The site on the quinol monooxygenase YgiN from Bacillales poses a mixed chemical problem. Its helices and strands present nonpolar side chains beside charged groups and accessible backbone, so a binder must cover hydrophobic surface while leaving polar atoms with partners. Here the binder is a nanobody, and each variant is compared with the best design so far, called the reference. All structures, and all gains, losses and ties, are computed rather than measured.

Target sequence: MSKYSLLGKFTVQEGKRDTLTDILLKAAESMMNLDECQIYLVNISEVELNTVYVYEVWRDEEAHQASLTLEATQTLIKRAKPIITGMERICTLKTVGGKGV

Starting nanobody: EVQLVESGGGLVQPGGSLRLSCAASGRTDSIFAIGWFRQAPGQEREFVALILIYYGYTDYSDSAKGRFTISRDNAKNTVYLQMNSLKPEDTGVYFCAADLLGTEDYDYWGQGTQVTVSS

Folding the sequences together gives this model.
Amino acid sequence: MSKYSLLGKFTVQEGKRDTLTDILLKAAESMMNLDECQIYLVNISEVELNTVYVYEVWRDEEAHQASLTLEATQTLIKRAKPIITGMERICTLKTVGGKGV
Amino acid sequence: EVQLVESGGGLVQPGGSLRLSCAASGRTDSIFAIGWFRQAPGQEREFVALILIYYGYTDYSDSAKGRFTISRDNAKNTVYLQMNSLKPEDTGVYFCAADLLGTEDYDYWGQGTQVTVSS
Repeated sequence: MSKYSLLGKFTVQEGKRDTLTDILLKAAESMMNLDECQIYLVNISEVELNTVYVYEVWRDEEAHQASLTLEATQTLIKRAKPIITGMERICTLKTVGGKGV
Repeated sequence: EVQLVESGGGLVQPGGSLRLSCAASGRTDSIFAIGWFRQAPGQEREFVALILIYYGYTDYSDSAKGRFTISRDNAKNTVYLQMNSLKPEDTGVYFCAADLLGTEDYDYWGQGTQVTVSS
């Protein structure tokens, strides 16, 4: 069965990228024991200095939606929302296979 | 800044349906969530439904579950509240509100649209 994948772009207040990265890495840590989340990668660019990209692979869309109700996810959103200036879903993908999945 | 304009209210008989619209303009790329709230005369404003724009996640109050559906138009900055099986207790002014990134929760509100459910 193909998996539900998404690439998100988060624009952050100037000077706050390290703060956002730390918040998102804590979210990735909370995903360590969540089998429904197969990949959760936090990425930065050497060129786009106020941007963080998050690549996620989930068993299915329902699992991703359910994760939003978790206390850890709610805590992440509460901490991140004040410093994020933009959110864009670059793409939503059906992952059909590959190394690492 | 964000501006919100509600429409679609009106008078309807019990059991009927209405679809409310919340049209957003301005810095709409900053919208984290759109919520619907309602206020009956002499009552406090109460939560009805929300949608997280980036995530597509929806949530509803107990009174709205199973009867109301919140959705958005991918091509427009418009959020809808489909209200089915309307009851007299659903009567009130319905407001949409925006929860923006980088600000306090639900700082931006529309003017409201009246929904009246009576026989």

Numbering is sequential along each chain and follows no antibody scheme. Initially, the binder's Phe32 in CDR1 and Tyr54, Tyr55 and Tyr57 in CDR2 supply aromatic packing. In CDR3, Leu101 lies against target Ile84, Gly86 and Met87, while Asp99, Asp105 and several backbone groups engage target Lys81.

## Variant 1

Mutating Tyr57 to Met and Thr103 to Ser improves predicted binding, and this variant becomes the reference. Met57 keeps the tyrosine's contact with target Leu68 but gives up Thr69, while Ser103 preserves a backbone hydrogen bond to target Lys81. Binder Asp29 gains a backbone bond to target Met87, and binder Tyr55 loses one to target Gln65. Neither mutation can be credited alone.

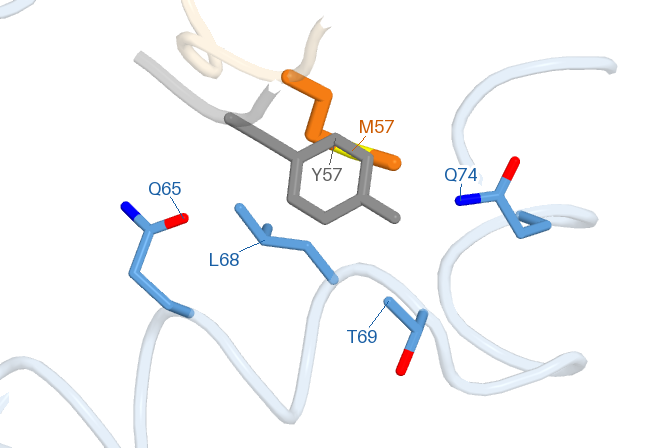
Tyr57 to Met, with the old side chain gray, the new one orange, and target Gln65, Leu68, Thr69 and Gln74 blue. Only one of the repeated predictions is pictured each time, with dashes for its possible hydrogen bonds; the description keeps to bonds found in a majority of the models.

## Variant 2

Tyr54 to Asp is predicted to destabilize the complex severely. The tyrosine spans target Gly8, Phe10, Met87, Glu88 and Arg89, whereas the variant has no reliable pose. A short carboxylate probably cannot cover this strand surface, and target Glu88 may repel it.

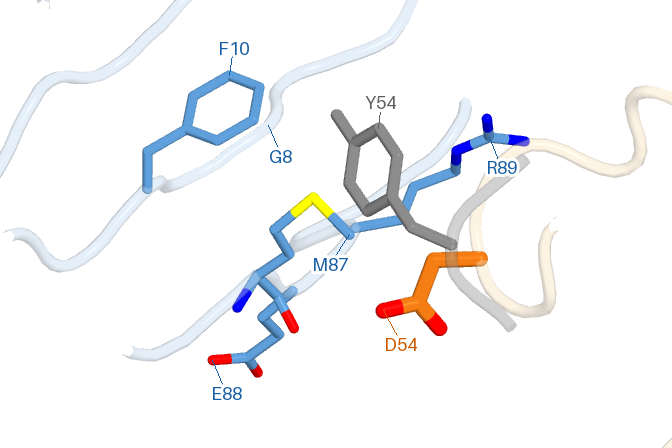
Tyr54 to Asp beside target Gly8, Phe10, Met87, Glu88 and Arg89.

## Variant 3

Arg27 to Lys in CDR1 leaves predicted binding essentially unchanged, and the reference stands. Both cationic side chains only graze target Thr85, consistent with a peripheral position.

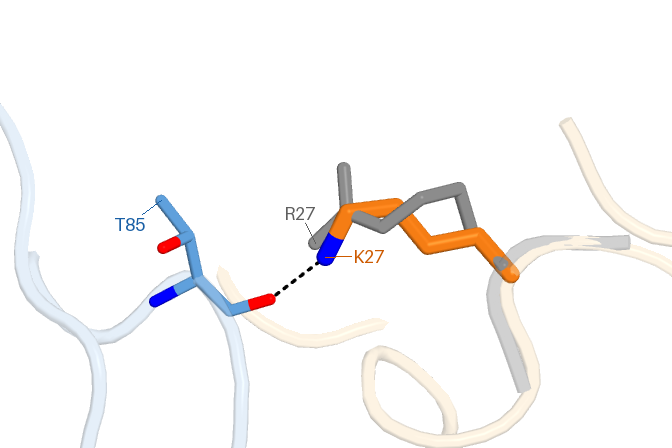
Arg27 to Lys near target Thr85.

## Variant 4

Phe32 to Asp is expected to reduce affinity. The ring rests on target Ile77 and Lys81, but the variant cannot be placed with confidence. Although aspartate could in principle pair with lysine, nonpolar packing seems more valuable here.

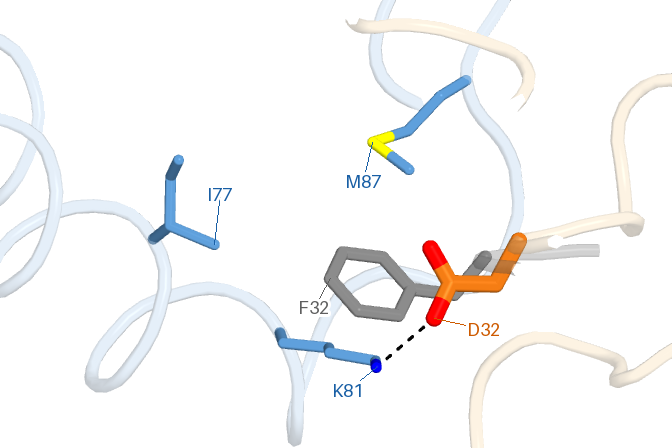
Phe32 to Asp beside target Ile77, Lys81 and Met87.

## Variant 5

With Leu100 to Pro in CDR3, the modelled interface deteriorates sharply. Leu100 makes a backbone hydrogen bond to target Lys81, and no dependable pose emerges with proline. Its ring restricts backbone geometry and may distort the loop.

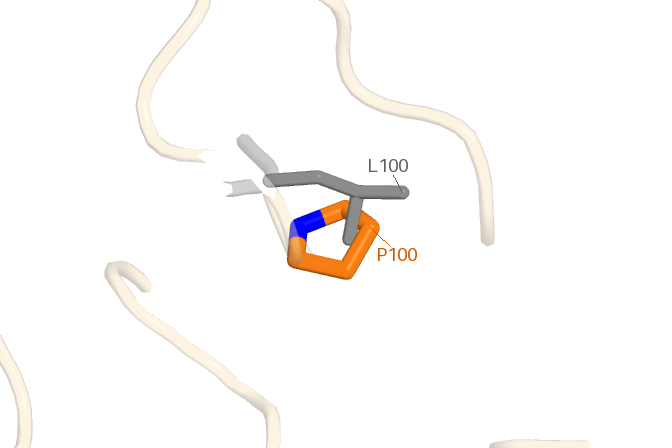
Leu100 to Pro, with no target residue close enough to be drawn.

## Variant 6

Tyr54 to Val greatly reduces predicted binding. The broad contact around target Phe10 and Met87 gives way to an uncertain pose. Since valine is uncharged, lost reach and aromatic surface offer an explanation shared with aspartate.

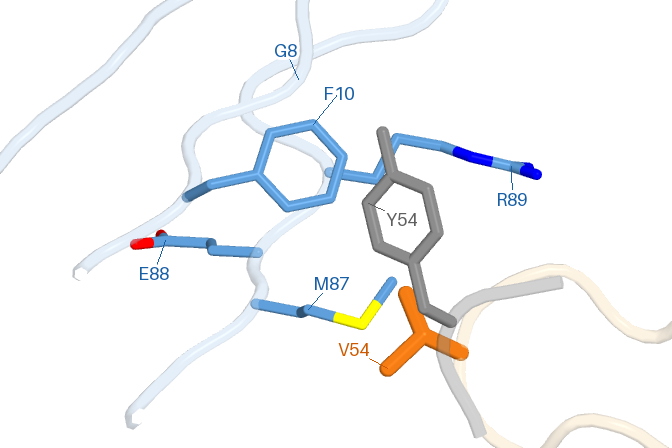
Tyr54 to Val beside target Gly8, Phe10, Met87, Glu88 and Arg89.

## Variant 7

Asp29 to Thr in CDR1 is predicted to boost binding and is carried forward. Threonine retains the backbone-to-backbone hydrogen bond with target Met87 and adds packing against Glu88. Removing a negative charge near that glutamate plausibly helps too.

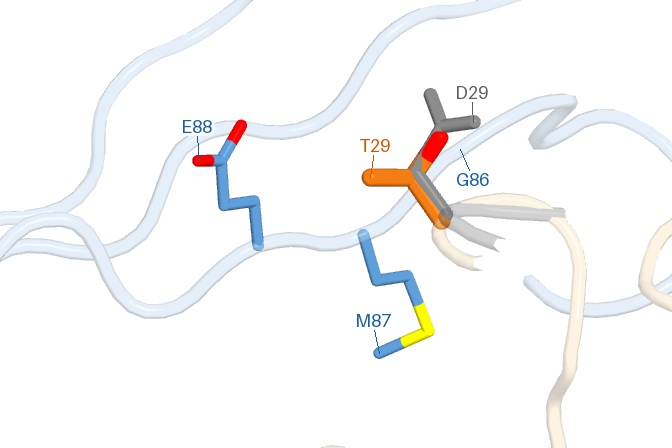
Asp29 to Thr along target Gly86, Met87 and Glu88.

## Variant 8

Combining Phe32 to Arg with Leu101 to Ile is expected to reduce affinity substantially. In the reference, Phe32 covers target Ile77 and Lys81, and Leu101 touches target Lys81 and Ile84 through Met87. The variant's placement is unresolved. Arginine may repel the lysine, but its effect cannot be separated from that of isoleucine's branching.

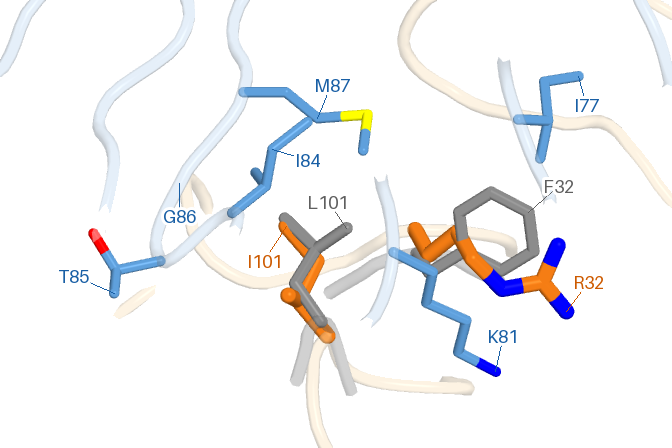
Phe32 to Arg and Leu101 to Ile near target Ile77, Lys81 and Ile84 through Met87.

## Variant 9

Tyr55 to Trp is predicted to stabilize the complex, giving a new reference. The indole keeps the contacts with target Leu68, Ile77 and Met87 and also reaches Phe10, while binder Phe32 gains contact with target Met87. This wider hydrophobic coverage apparently outweighs the costs: binder Leu100, Leu101 and Gly102 lose contacts with target Lys81, and the binder's framework Arg72 approaches the like-charged target Arg89.

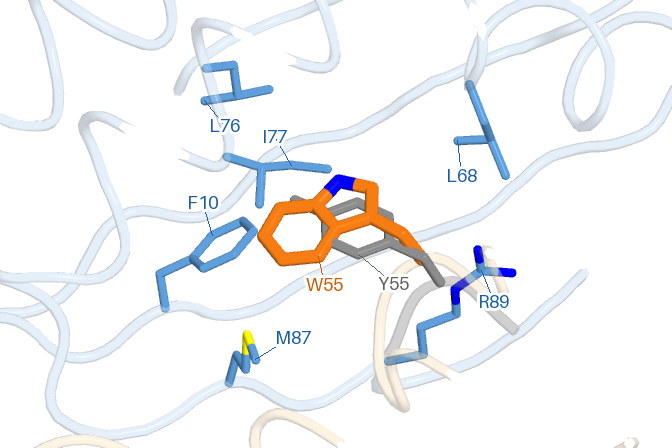
Tyr55 to Trp among target Phe10, Leu68, Ile77 and Met87.

## Variant 10

Predicted binding is strongly reduced by Leu52 to Phe together with Tyr54 to Leu. Originally, these CDR2 residues touch target Ile77 and the strand surface respectively, and Tyr54 makes a backbone hydrogen bond to target Arg89. The variant yields no trustworthy pose, and either mutation could be responsible.

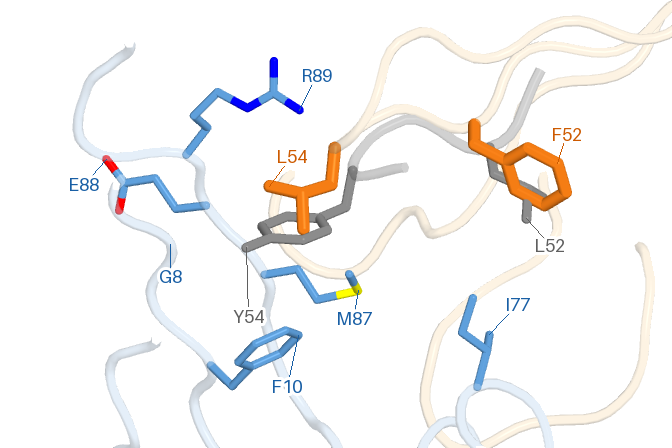
Leu52 to Phe and Tyr54 to Leu near target Phe10, Ile77, Met87 and Arg89.

## Variant 11

Pairing Ile31 to Met with Leu52 to Phe is predicted to diminish binding markedly. Ile31 in CDR1 only brushes target Met87, and Leu52 rests against target Ile77, while neither replacement holds a steady contact. Binder Leu100 and Gly102 regain backbone bonds to target Lys81, apparently without compensating.

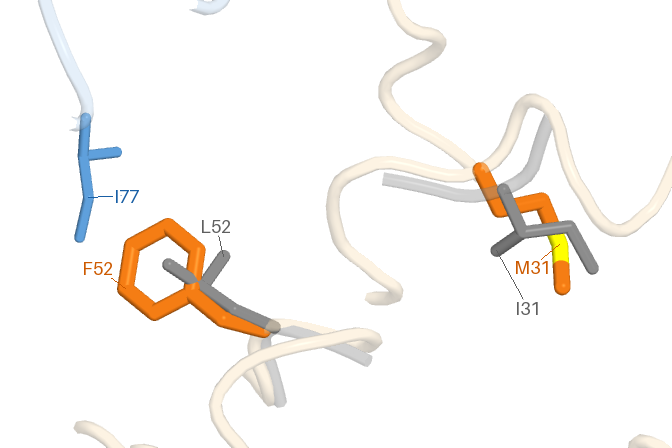
Ile31 to Met and Leu52 to Phe with target Ile77.

## Variant 12

With Ser30 to Tyr and Leu101 to Arg, the modelled interface deteriorates greatly. Binder position 30 remains marginal to target Thr85. Arg101 abandons the leucine's packing along target Ile84 through Met87 and scarcely reaches Lys81. Binder Asp99 loses its salt bridge, and Phe32 its contact with target Ile77. A long cation near the lysine is the likelier cause, though it is not tested alone.

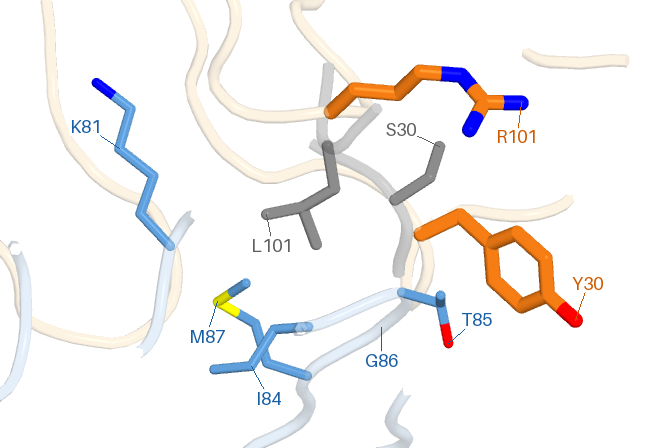
Ser30 to Tyr and Leu101 to Arg near target Lys81 and Ile84 through Met87.

## Variant 13

Leu52 to Phe alone is expected to reduce affinity. Contact with target Ile77 again disappears while the backbone bonds to Lys81 return, suggesting that the rigid ring fits less well than leucine. The loss is milder than in either double variant containing it, so the partner mutations probably added costs of their own.

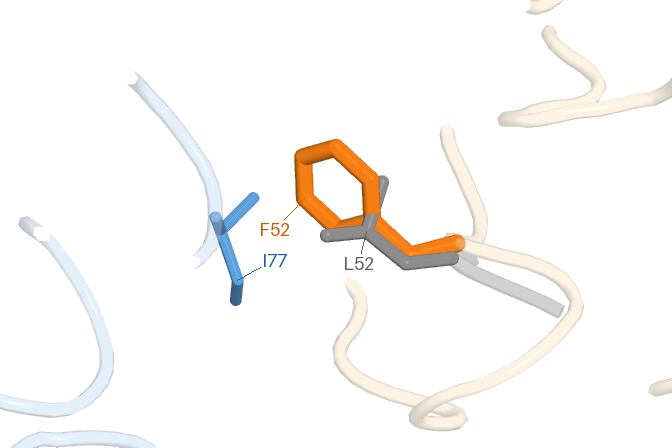
Leu52 to Phe beside target Ile77.

## Variant 14

The modelled interface improves with Leu101 to Ala, which joins the reference. Alanine keeps contact with target Ile84 and Thr85 but gives up Gly86 and Met87, and binder Trp55 also loses target Met87. However, binder Gly102 recovers its backbone bond to target Lys81. A smaller side chain may let CDR3 settle more favorably.

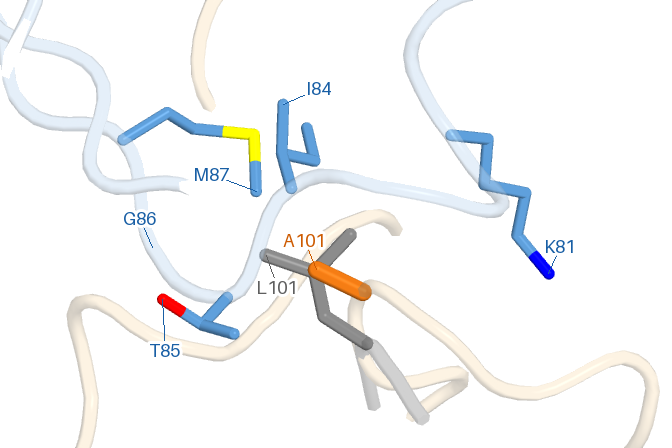
Leu101 to Ala beside target Lys81 and Ile84 through Met87.

## Variant 15

Tyr106 to Trp in CDR3 has no appreciable effect on predicted binding and is not retained. Neither ring touches the target consistently, so the added surface appears to go unused.

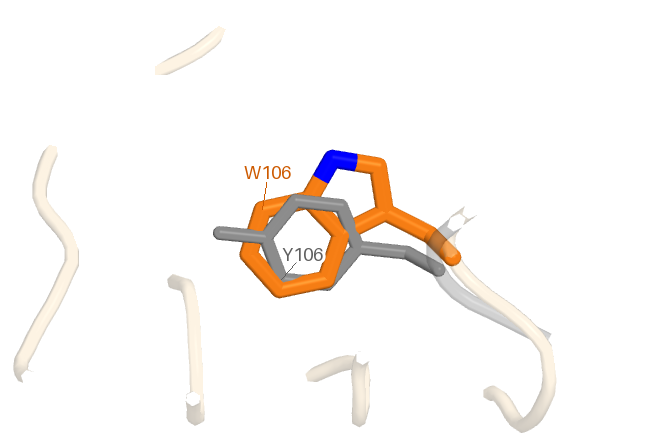
Tyr106 to Trp, with no target residue near enough to be shown.

## Variant 16

Tyr54 to Leu alone is predicted to diminish binding. Leucine still touches target Phe10, Met87, Glu88 and Arg89, but loses Gly8 and the backbone hydrogen bond to Arg89. New contacts elsewhere, including a backbone bond from binder Gly102 to target Ile84, do not make up the difference. Like aspartate and valine, leucine seems to lack the necessary reach.

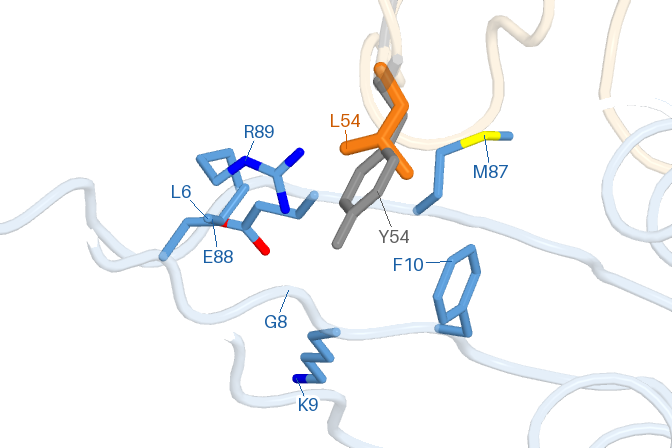
Tyr54 to Leu among target Gly8, Phe10, Met87, Glu88 and Arg89.

## Variant 17

Together, Phe32 to Leu and Asp99 to Glu are predicted to destabilize the complex considerably. Leu32 keeps target Lys81 and Met87 but loses Ile77. Glu99 preserves the salt bridge to target Lys81, yet binder Ser103 loses its bond to that residue. Reduced packing and a longer acidic side chain could each contribute.

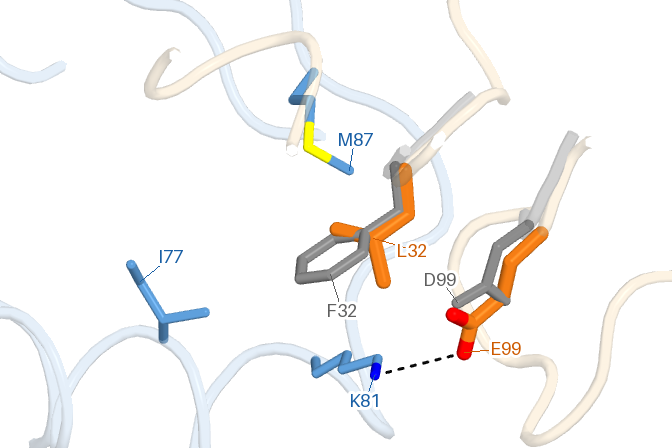
Phe32 to Leu and Asp99 to Glu near target Ile77, Lys81 and Met87.

## Final design

The best design is variant 14, carrying Asp29 to Thr, Tyr55 to Trp, Tyr57 to Met, Leu101 to Ala and Thr103 to Ser. Its predicted binding is greatly improved over the start, and its interface is modelled with confidence.

Final nanobody: EVQLVESGGGLVQPGGSLRLSCAASGRTTSIFAIGWFRQAPGQEREFVALILIYWGMTDYSDSAKGRFTISRDNAKNTVYLQMNSLKPEDTGVYFCAADLAGSEDYDYWGQGTQVTVSS

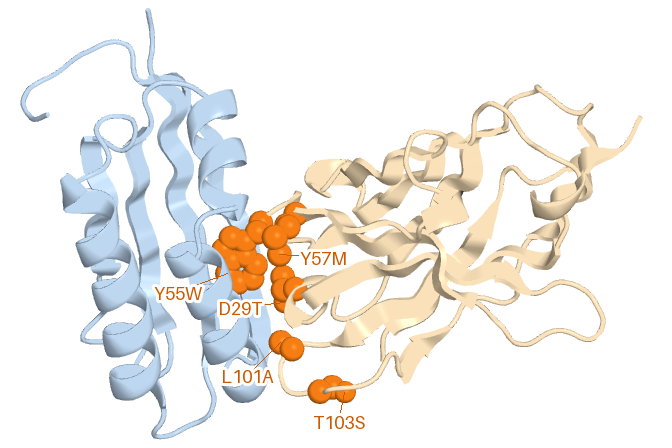
The final complex, with the target pale blue, the binder pale orange and side chains that differ from the start as orange spheres.

## What the target wants

The predictions favor an aromatic core on the binder: Phe32 against target Ile77, Lys81 and Met87, Tyr54 across the target's strands, and Trp55 against target Phe10, Leu68 and Ile77. Binder Leu52 and Met57 add nonpolar support. Around this core, they favor a neutral threonine at binder position 29, a small alanine at 101, and a CDR3 that holds target Lys81 through an Asp99 salt bridge and backbone bonds at Gly102 and Ser103.

They disfavor smaller nonaromatic residues at binder position 54, aspartate at 32, phenylalanine at 52 and proline at 100. Arginine at 32 or 101, near target Lys81, also looks unfavorable, although that evidence comes only from paired mutations.